# Designing a minibinder for a Methylobacterium DUF6883 protein

The target is a DUF6883 domain-containing protein from Methylobacterium.

Target sequence: MHRLLAVGDYLPDVHCPLVKVTGYLLSPDPRVDGQGKRAFFEAFGFKREHPGALISALEIHGVENPVVRCRKDEWGFYWECSGPLKCPNGREPTVKTVWILRPGQEIPSLVTAVPD

Starting binder: NEEEEEEEEREFVLGLLEMLKDILEEVEKEGEATEEQKELFQDYMEDVLSEFLFRGKIDSEEFFATLDSLAKLSLFEAYDALYELFEKYELRQ

Structure prediction before any mutation:
Amino acid sequence: MHRLLAVGDYLPDVHCPLVKVTGYLLSPDPRVDGQGKRAFFEAFGFKREHPGALISALEIHGVENPVVRCRKDEWGFYWECSGPLKCPNGREPTVKTVWILRPGQEIPSLVTAVPD
Amino acid sequence: NEEEEEEEEREFVLGLLEMLKDILEEVEKEGEATEEQKELFQDYMEDVLSEFLFRGKIDSEEFFATLDSLAKLSLFEAYDALYELFEKYELRQ
């Protein structure tokens, strides 16, 4: 199902793993990036102490914004979605989310989220 | 401060590259990679490329083209290619 989705389509569901938020996007470790990635999301009201807000916002982003790039390779299907991220402070910065559906999985998982 | 941010990014990416290298050393001892080792390698590789994408060192087109290229390589060749990419972007000013 997901593996047939192309540019202009919408992903029917996605999953943002907790560790991608707590261990990467909002990581407190300065070696991972306490100044860039975390600062970006925190400027819009996301907090590491309440990771569910970012998880939900990214999952909403992945299904409410159209696929703008896709690729199939031996590691799976990748999709990039671009559009506004709905943030706790009411702002909606444009971001890109990248999702992967690995062989044997049913729901794409977040690879990354970056400013566009 | 830009110098501190670049050093922190470098240390993070080097840490990921070291994890990839550790996987490869286990694969060499065992003779072939398990599916678990391949998935872990892929996860760290994706994190390296995600860091470059977030920092603007590559764009989305380069990100996906690189993923496609690496997927066609052995894990050892993919590691070498990732390390070369890291050196390329580390040397950009």
């Amino acid at each position: 199902m997901h593996r047939l989705l192309a540019v202009g389509d919408y992903l029917p569901d996605v999953h943002c793993p907790l560790v991608k938020v707590t261990g990467y996007l909002l990581s407190p470790d300065p070696r991972v990036d306490g100044q860039g990635k975390r600062a970006f999301f925190e400027a819009f009201g996301f907090k590491r102490e309440h990771p569910g807000a970012l998880i939900s916002a990214l999952e909403i982003h992945g299904v409410e914004n159209p696929v703008v790039r896709c690729r199939k390779d031996e590691w799976g299907f990748y999709w990039e979605c671009s559009g506004p991220l709905k943030c706790p402070n009411g702002r909606e910065p444009t971001v890109k989310t990248v999702w992967i559906l690995r062989p044997g999985q049913e729901i794409p998982s977040l690879v990354t989220a970056v400013p566009d | 401060n830009e110098e501190e941010e670049e050093e922190e990014e470098r240390e993070f990416v080097l840490g990921l590259l070291e994890m990839l290298k550790d996987i490869l050393e286990e694969v060499e001892k065992e003779g072939e990679a398990t599916e678990e080792q391949k998935e872990l390698f892929q996860d760290y590789m994706e994190d390296v490329l995600s860091e470059f994408l977030f920092r603007g060192k590559i764009d989305s087109e380069e990100f996906f083209a690189t993923l496609d290229s690496l997927a066609k390589l052995s894990l050892f060749e993919a590691y070498d290619a990732l390390y070369e990419l890291f050196e390329k972007y580390e040397l950009r000013q």

All structures and changes in binding described here are computed, not measured in the lab.

## Variant 1

Problem: Binder Ala71, in helix 3, rests against target Asp73 and Trp75. What does serine in place of Ala71 do to target engagement?

Solution: Engagement is predicted to strengthen, and this variant becomes the running best. Serine keeps both contacts and adds a hydrogen bond to the backbone of target Glu74. A small polar side chain probably suits this loop's exposed backbone.

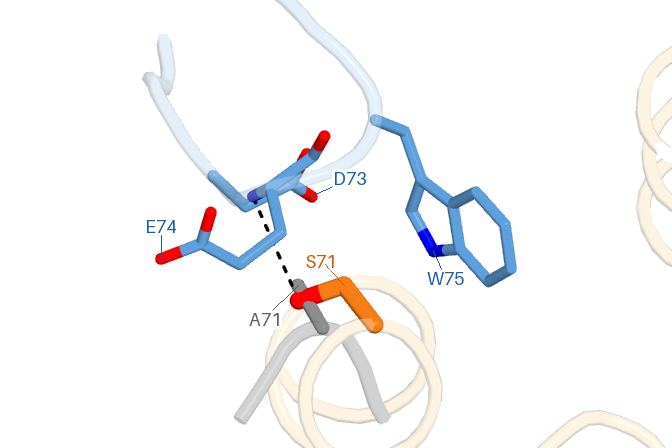
Serine in place of binder Ala71 beside target Asp73, Glu74 and Trp75, with the old side chain gray, the new one orange and target residues blue. Here and below, any dashes link polar atoms that lie close in one sampled model; a bond that most other predictions lack is treated as absent in the text.

## Variant 2

Problem: Binder Ser50 hydrogen-bonds to target Thr112, Phe64 lies across target Arg69, Arg71, Tyr78, Glu80 and Val98, and Asp68 sits near the target's like-charged Asp73. With arginine in place of Ser50, methionine in place of Phe64 and glutamate in place of Asp68, does the variant outperform the running best?

Solution: No, it is predicted to bind far worse, and no reliable complex emerges. Arginine may crowd a small site, or methionine may cover the target's strands less well than a flat ring.

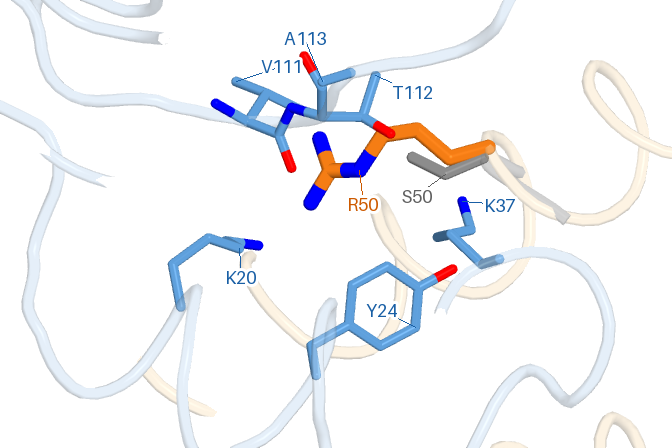
Arginine in place of binder Ser50, overlaid on the earlier pose near target Tyr24, Lys37 and Thr112.

## Variant 3

Problem: Binder Gln42 hydrogen-bonds to target Tyr78 and Arg102, Leu67 touches target Trp75 and Tyr78, and Ser71 bonds to the target's Glu74 backbone. Which way does affinity shift with tyrosine in place of Gln42, isoleucine in place of Leu67 and glycine in place of Ser71?

Solution: Predicted affinity falls steeply, leaving the binder's placement uncertain. Glycine lacks serine's hydroxyl and can loosen a helix, but either accompanying mutation could also be responsible.

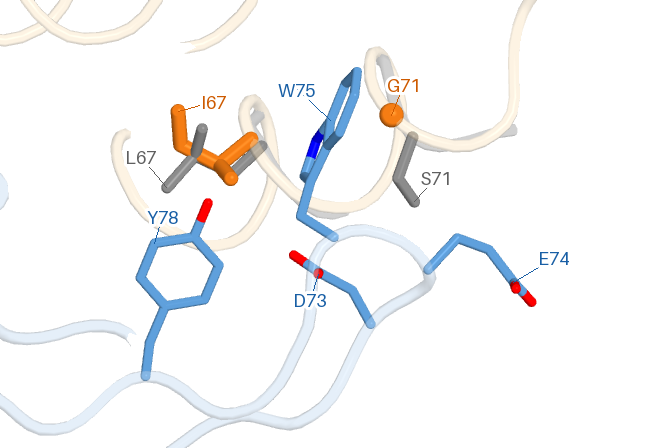
Isoleucine in place of binder Leu67 and glycine in place of Ser71, overlaid on the earlier pose near target Glu74, Trp75 and Tyr78.

## Variant 4

Problem: Binder Glu8 grazes target Gln35. In helix 2, Glu46 bonds to target Tyr78 and Arg102, while Asp47 pairs with target Lys20 and touches Tyr24. Do alanine in place of Glu8, serine in place of Glu46 and methionine in place of Asp47 weaken binding?

Solution: No, predicted binding is far stronger, and this becomes the running best. Ala8 meets target Arg31, Ser46 only brushes target Val111, and Met47 lies against target Lys20 and Tyr24. Nonpolar packing may be worth more here than the lost salt bridges, though no single mutation can take the credit.

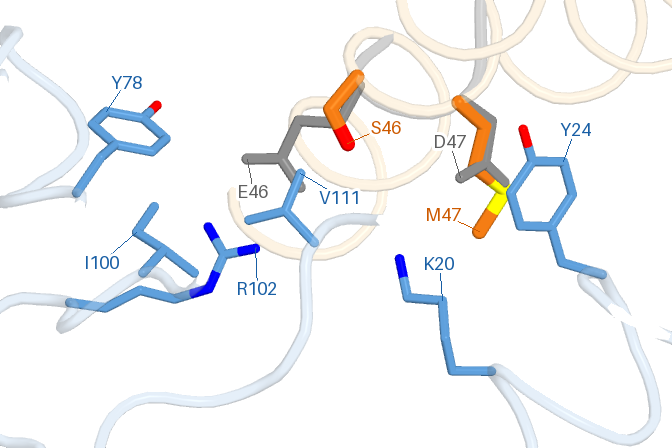
Methionine in place of binder Asp47 and serine in place of Glu46, near target Lys20, Tyr24, Arg102 and Val111.

## Variant 5

Problem: Binder Met47 contacts target Lys20 and Tyr24, Leu53 meets target Val114, and Glu61 forms salt bridges with target Arg69 and Arg71. How does engagement respond to isoleucine in place of Met47, phenylalanine in place of Leu53 and glutamine in place of Glu61?

Solution: It is expected to be far weaker, with no dependable binding arrangement. Losing the charge at 61 is one plausible cause, and a poor fit of the reshaped nonpolar side chains is another.

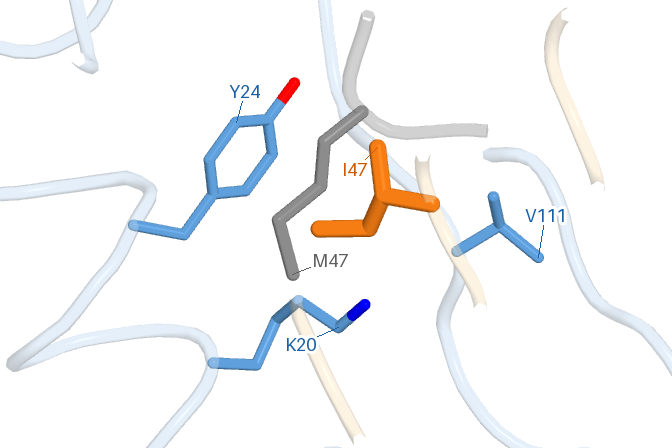
Isoleucine in place of binder Met47, near target Lys20, Tyr24 and Val111.

## Variant 6

Problem: Binder Glu5 touches target Gln35, Glu51 hydrogen-bonds to target Tyr24, and Ser60 bonds to target Arg69, Glu80 and Lys96. Can serine in place of Glu5, arginine in place of Glu51 and histidine in place of Ser60 beat the running best?

Solution: No, the variant falls far short in the prediction, and its position on the target is unresolved. Histidine may be too bulky for serine's polar niche, but its effect is not isolated.

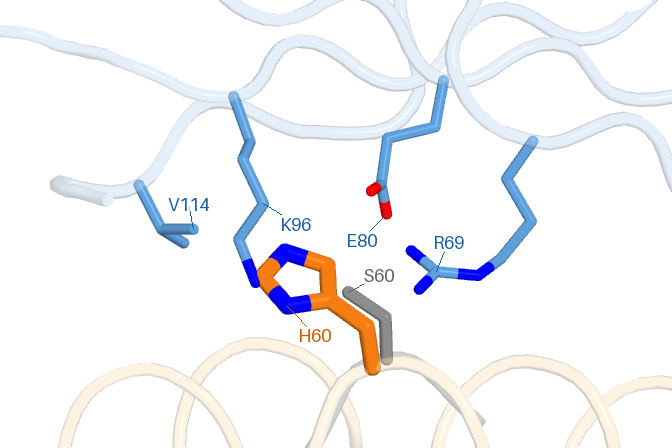
Histidine in place of binder Ser60, overlaid on the earlier pose near target Arg69, Glu80 and Lys96.

## Variant 7

Problem: Binder Glu51 leans on target Tyr24 and hydrogen-bonds to it. In which direction does arginine in place of Glu51, alone, move affinity?

Solution: Sharply downward in the prediction, with no credible complex. Target Lys37 is nearby, so reversing the charge probably introduces repulsion. This mutation could by itself account for variant 6.

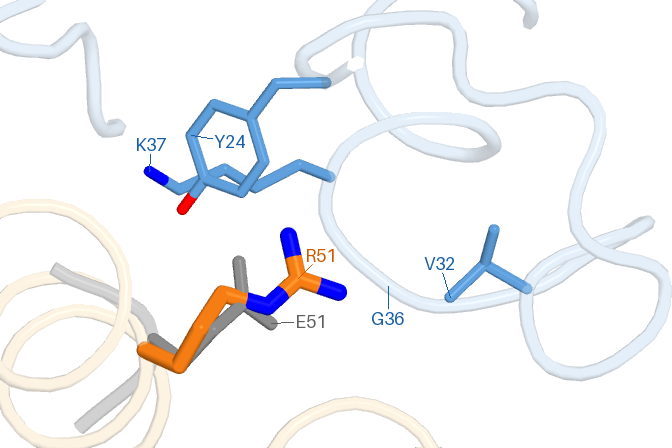
Arginine in place of binder Glu51, overlaid on the earlier pose near target Tyr24 and Lys37.

## Variant 8

Problem: Binder Leu53 touches target Val114, Phe64 covers the target's strands around Tyr78 and Val98, and Leu70 meets target Trp75. Is binding weaker with arginine in place of Leu53, aspartate in place of Phe64 and tyrosine in place of Leu70?

Solution: Yes, it is predicted to be far weaker, and the binder finds no convincing placement. Putting charges on two nonpolar contacts is probably costly, particularly with aspartate near target Glu80.

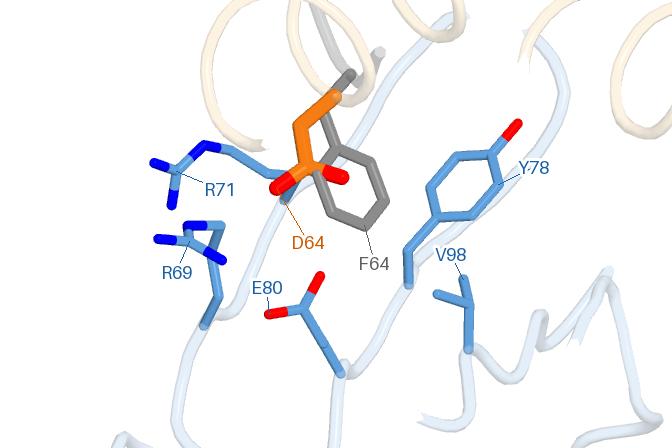
Aspartate in place of binder Phe64, overlaid on the earlier pose near target Tyr78, Glu80 and Val98.

## Variant 9

Problem: Binder Glu39 pairs with target Arg102, Glu61 pairs with target Arg69 and Arg71, and Leu67 rests on target Tyr78. What happens to engagement with glutamine in place of Glu39, tyrosine in place of Glu61 and methionine in place of Leu67?

Solution: Modelled engagement is far weaker. Gln39 and Met67 still touch their partners, but Tyr61 only skims target Arg71. The salt bridges at 39 and 61 are gone, which likely explains the decline.

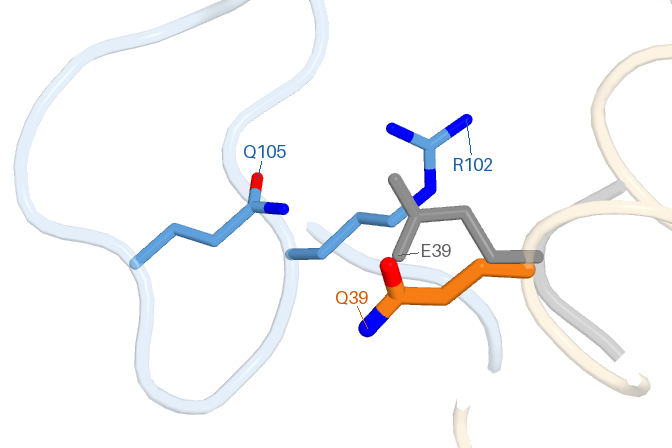
Glutamine in place of binder Glu39, near target Arg102 and Gln105.

## Variant 10

Problem: Binder Ser71 nestles against target Asp73, Glu74 and Trp75, bonding to the Glu74 backbone. Does lysine in place of Ser71 improve on the running best?

Solution: No, it is predicted to bind far worse, without a trustworthy complex. Although the neighboring acids might seem to invite a positive charge, the site probably has room only for a small side chain.

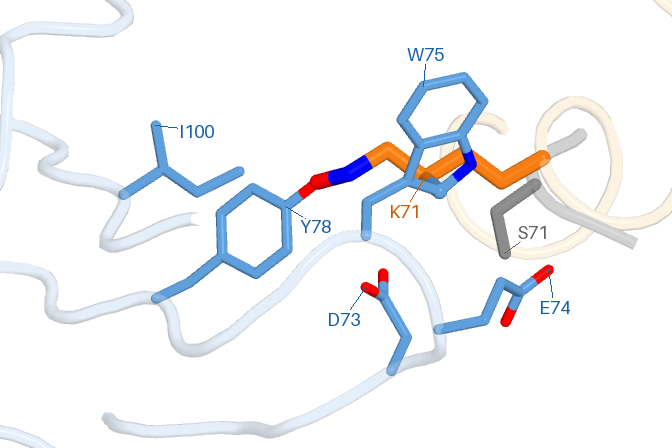
Lysine in place of binder Ser71, near target Asp73, Glu74 and Trp75.

## Variant 11

Problem: Binder Phe54 sits among target Gly36, Lys37, Phe40, Val114 and Pro115. Binder Phe63 grazes target Val98, Val111 and Thr112, and Leu67 touches target Tyr78. Where does affinity go with leucine in place of Phe54, leucine in place of Phe63 and phenylalanine in place of Leu67?

Solution: Computed affinity drops a long way, and the binder shifts. Leu54 retains only target Val114, Leu63 brushes target Val111, and Phe67 meets target Arg102. Leucine may underfill the site at 54, though all three mutations could contribute.

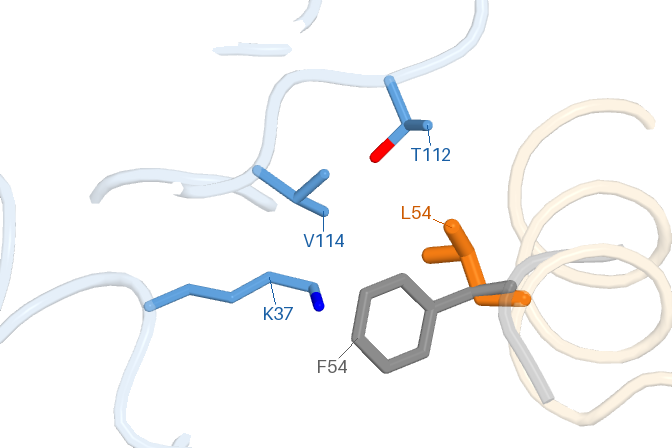
Leucine in place of binder Phe54 near target Lys37, Thr112 and Val114, with the old binder overlaid on the new pose.

## Variant 12

Problem: Binder Glu61, in helix 3, forms salt bridges with target Arg69 and Arg71. Does lysine in place of Glu61 make a weaker binder?

Solution: Yes, far weaker by prediction. Lysine hardly reaches either arginine, and some helix 1 contacts disappear too. Together with variants 5 and 9, this suggests that the arginines need an acidic partner.

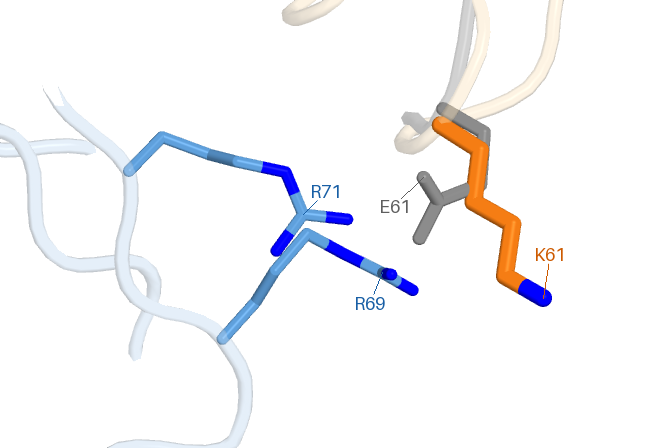
Lysine in place of binder Glu61, near target Arg69 and Arg71.

## Variant 13

Problem: Binder Glu9 skims target Gln35, Thr34 lies in a loop with no lasting target contact, and Met47 rests on target Lys20 and Tyr24. How is engagement affected by serine in place of Glu9, serine in place of Thr34 and glutamate in place of Met47?

Solution: It is expected to weaken greatly, and the binder moves. Neither serine holds a target contact, while Glu47 gains a salt bridge to target Lys20 and still touches Tyr24. As in variant 4, methionine may serve better than an acid here, but the serines could also matter.

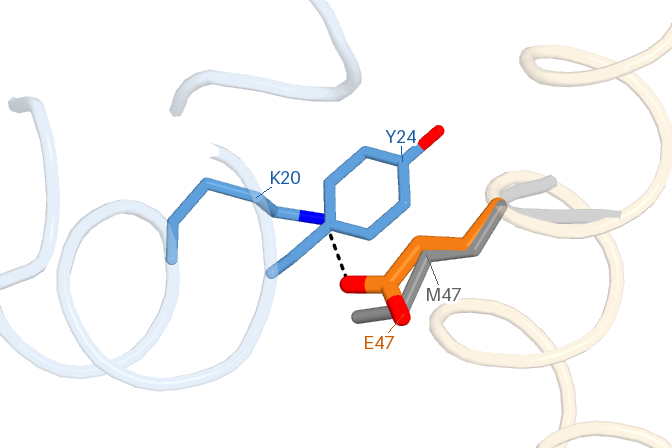
Glutamate in place of binder Met47, near target Lys20 and Tyr24.

## Variant 14

Problem: Binder Leu70, in helix 3, lies against target Trp75. Does valine in place of Leu70 outperform the running best?

Solution: No, it is predicted to underperform. Valine loses steady contact with the target, probably because it is too short to reach the tryptophan ring. A new contact from binder Leu75 to that ring apparently does not compensate.

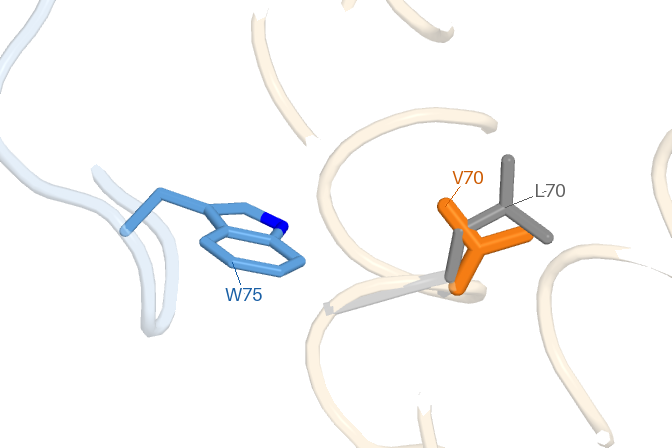
Valine in place of binder Leu70, near target Trp75.

## Variant 15

Problem: Binder Phe64 spans target Arg69, Arg71, Tyr78, Glu80 and Val98. Which way does tyrosine in place of Phe64 shift affinity?

Solution: Predicted affinity falls markedly. Tyrosine keeps all those contacts and adds a hydrogen bond to target Glu80, so the contacts do not explain the result. Burying a hydroxyl may cost more than the bond repays.

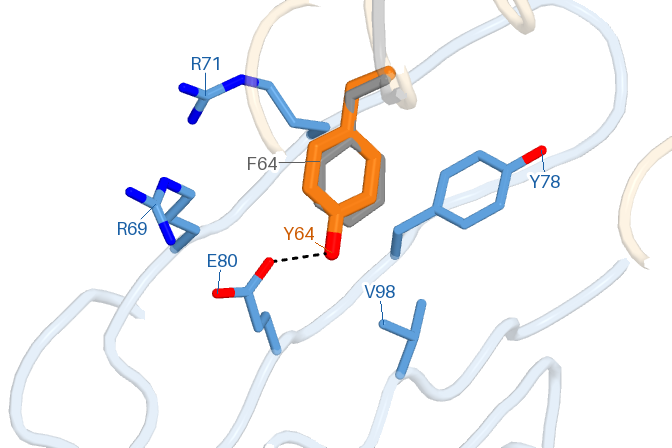
Tyrosine in place of binder Phe64, near target Arg69, Arg71, Tyr78, Glu80 and Val98.

## Variant 16

Problem: Binder Ala8 touches target Arg31, Glu39 pairs with target Arg102, and Glu61 pairs with target Arg69 and Arg71. Do lysine in place of Ala8, glutamine in place of Glu39 and leucine in place of Glu61 weaken binding?

Solution: Yes, modelled binding is far weaker. Lys8 leaves target Arg31 and just brushes Gln35. Gln39 and Leu61 touch target Arg102 and Arg69, respectively, but cannot form salt bridges. Lost charge pairing is again a likely cause.

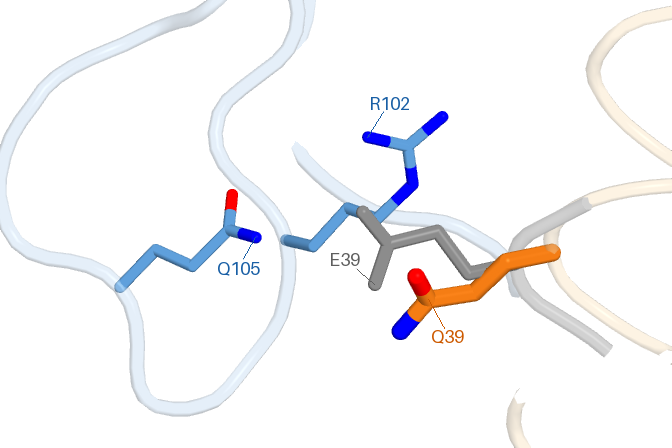
Glutamine in place of binder Glu39, beside target Arg102 and Gln105.

## What the target wants from a binder

The overall best is variant 4, which carries Ala8, Ser46, Met47 and Ser71. It is predicted to bind far better than the starting design, with a confidently modelled interface.

Final binder: NEEEEEEAEREFVLGLLEMLKDILEEVEKEGEATEEQKELFQDYMSMVLSEFLFRGKIDSEEFFATLDSLSKLSLFEAYDALYELFEKYELRQ

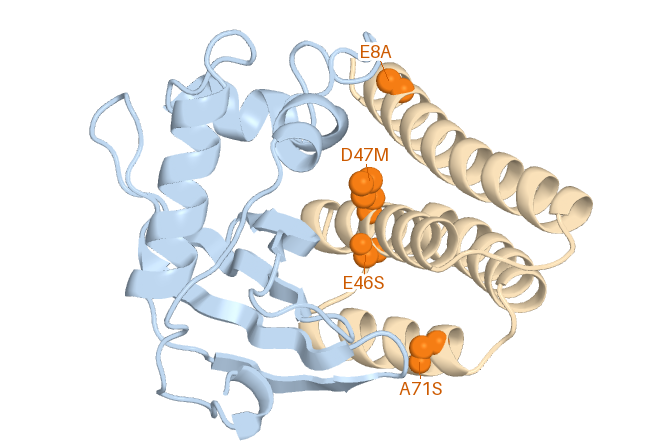
The whole final complex, with the target pale blue, the binder pale orange and side chains that differ from the start as orange spheres.

The predictions favor an interface carried mainly by binder helices 2 and 3. Single mutations give the clearest guidance: a small polar serine at 71 for the target's Glu74 backbone, leucine at 70 to reach target Trp75, and phenylalanine at 64 across the target's strands. They also favor glutamate at 61 for target Arg69 and Arg71, and at 51 near target Tyr24 and Lys37.

Combined mutations suggest, less firmly, methionine at 47 against target Lys20 and Tyr24, leucine at 53 and phenylalanine at 54 around target Val114, small hydrogen-bonding serines at 50 and 60, and glutamate at 39 for target Arg102.

The predictions disfavor positive charges at 51 and 61, a long side chain at 71, a shorter one at 70 and an added hydroxyl at 64, even when it makes a new hydrogen bond.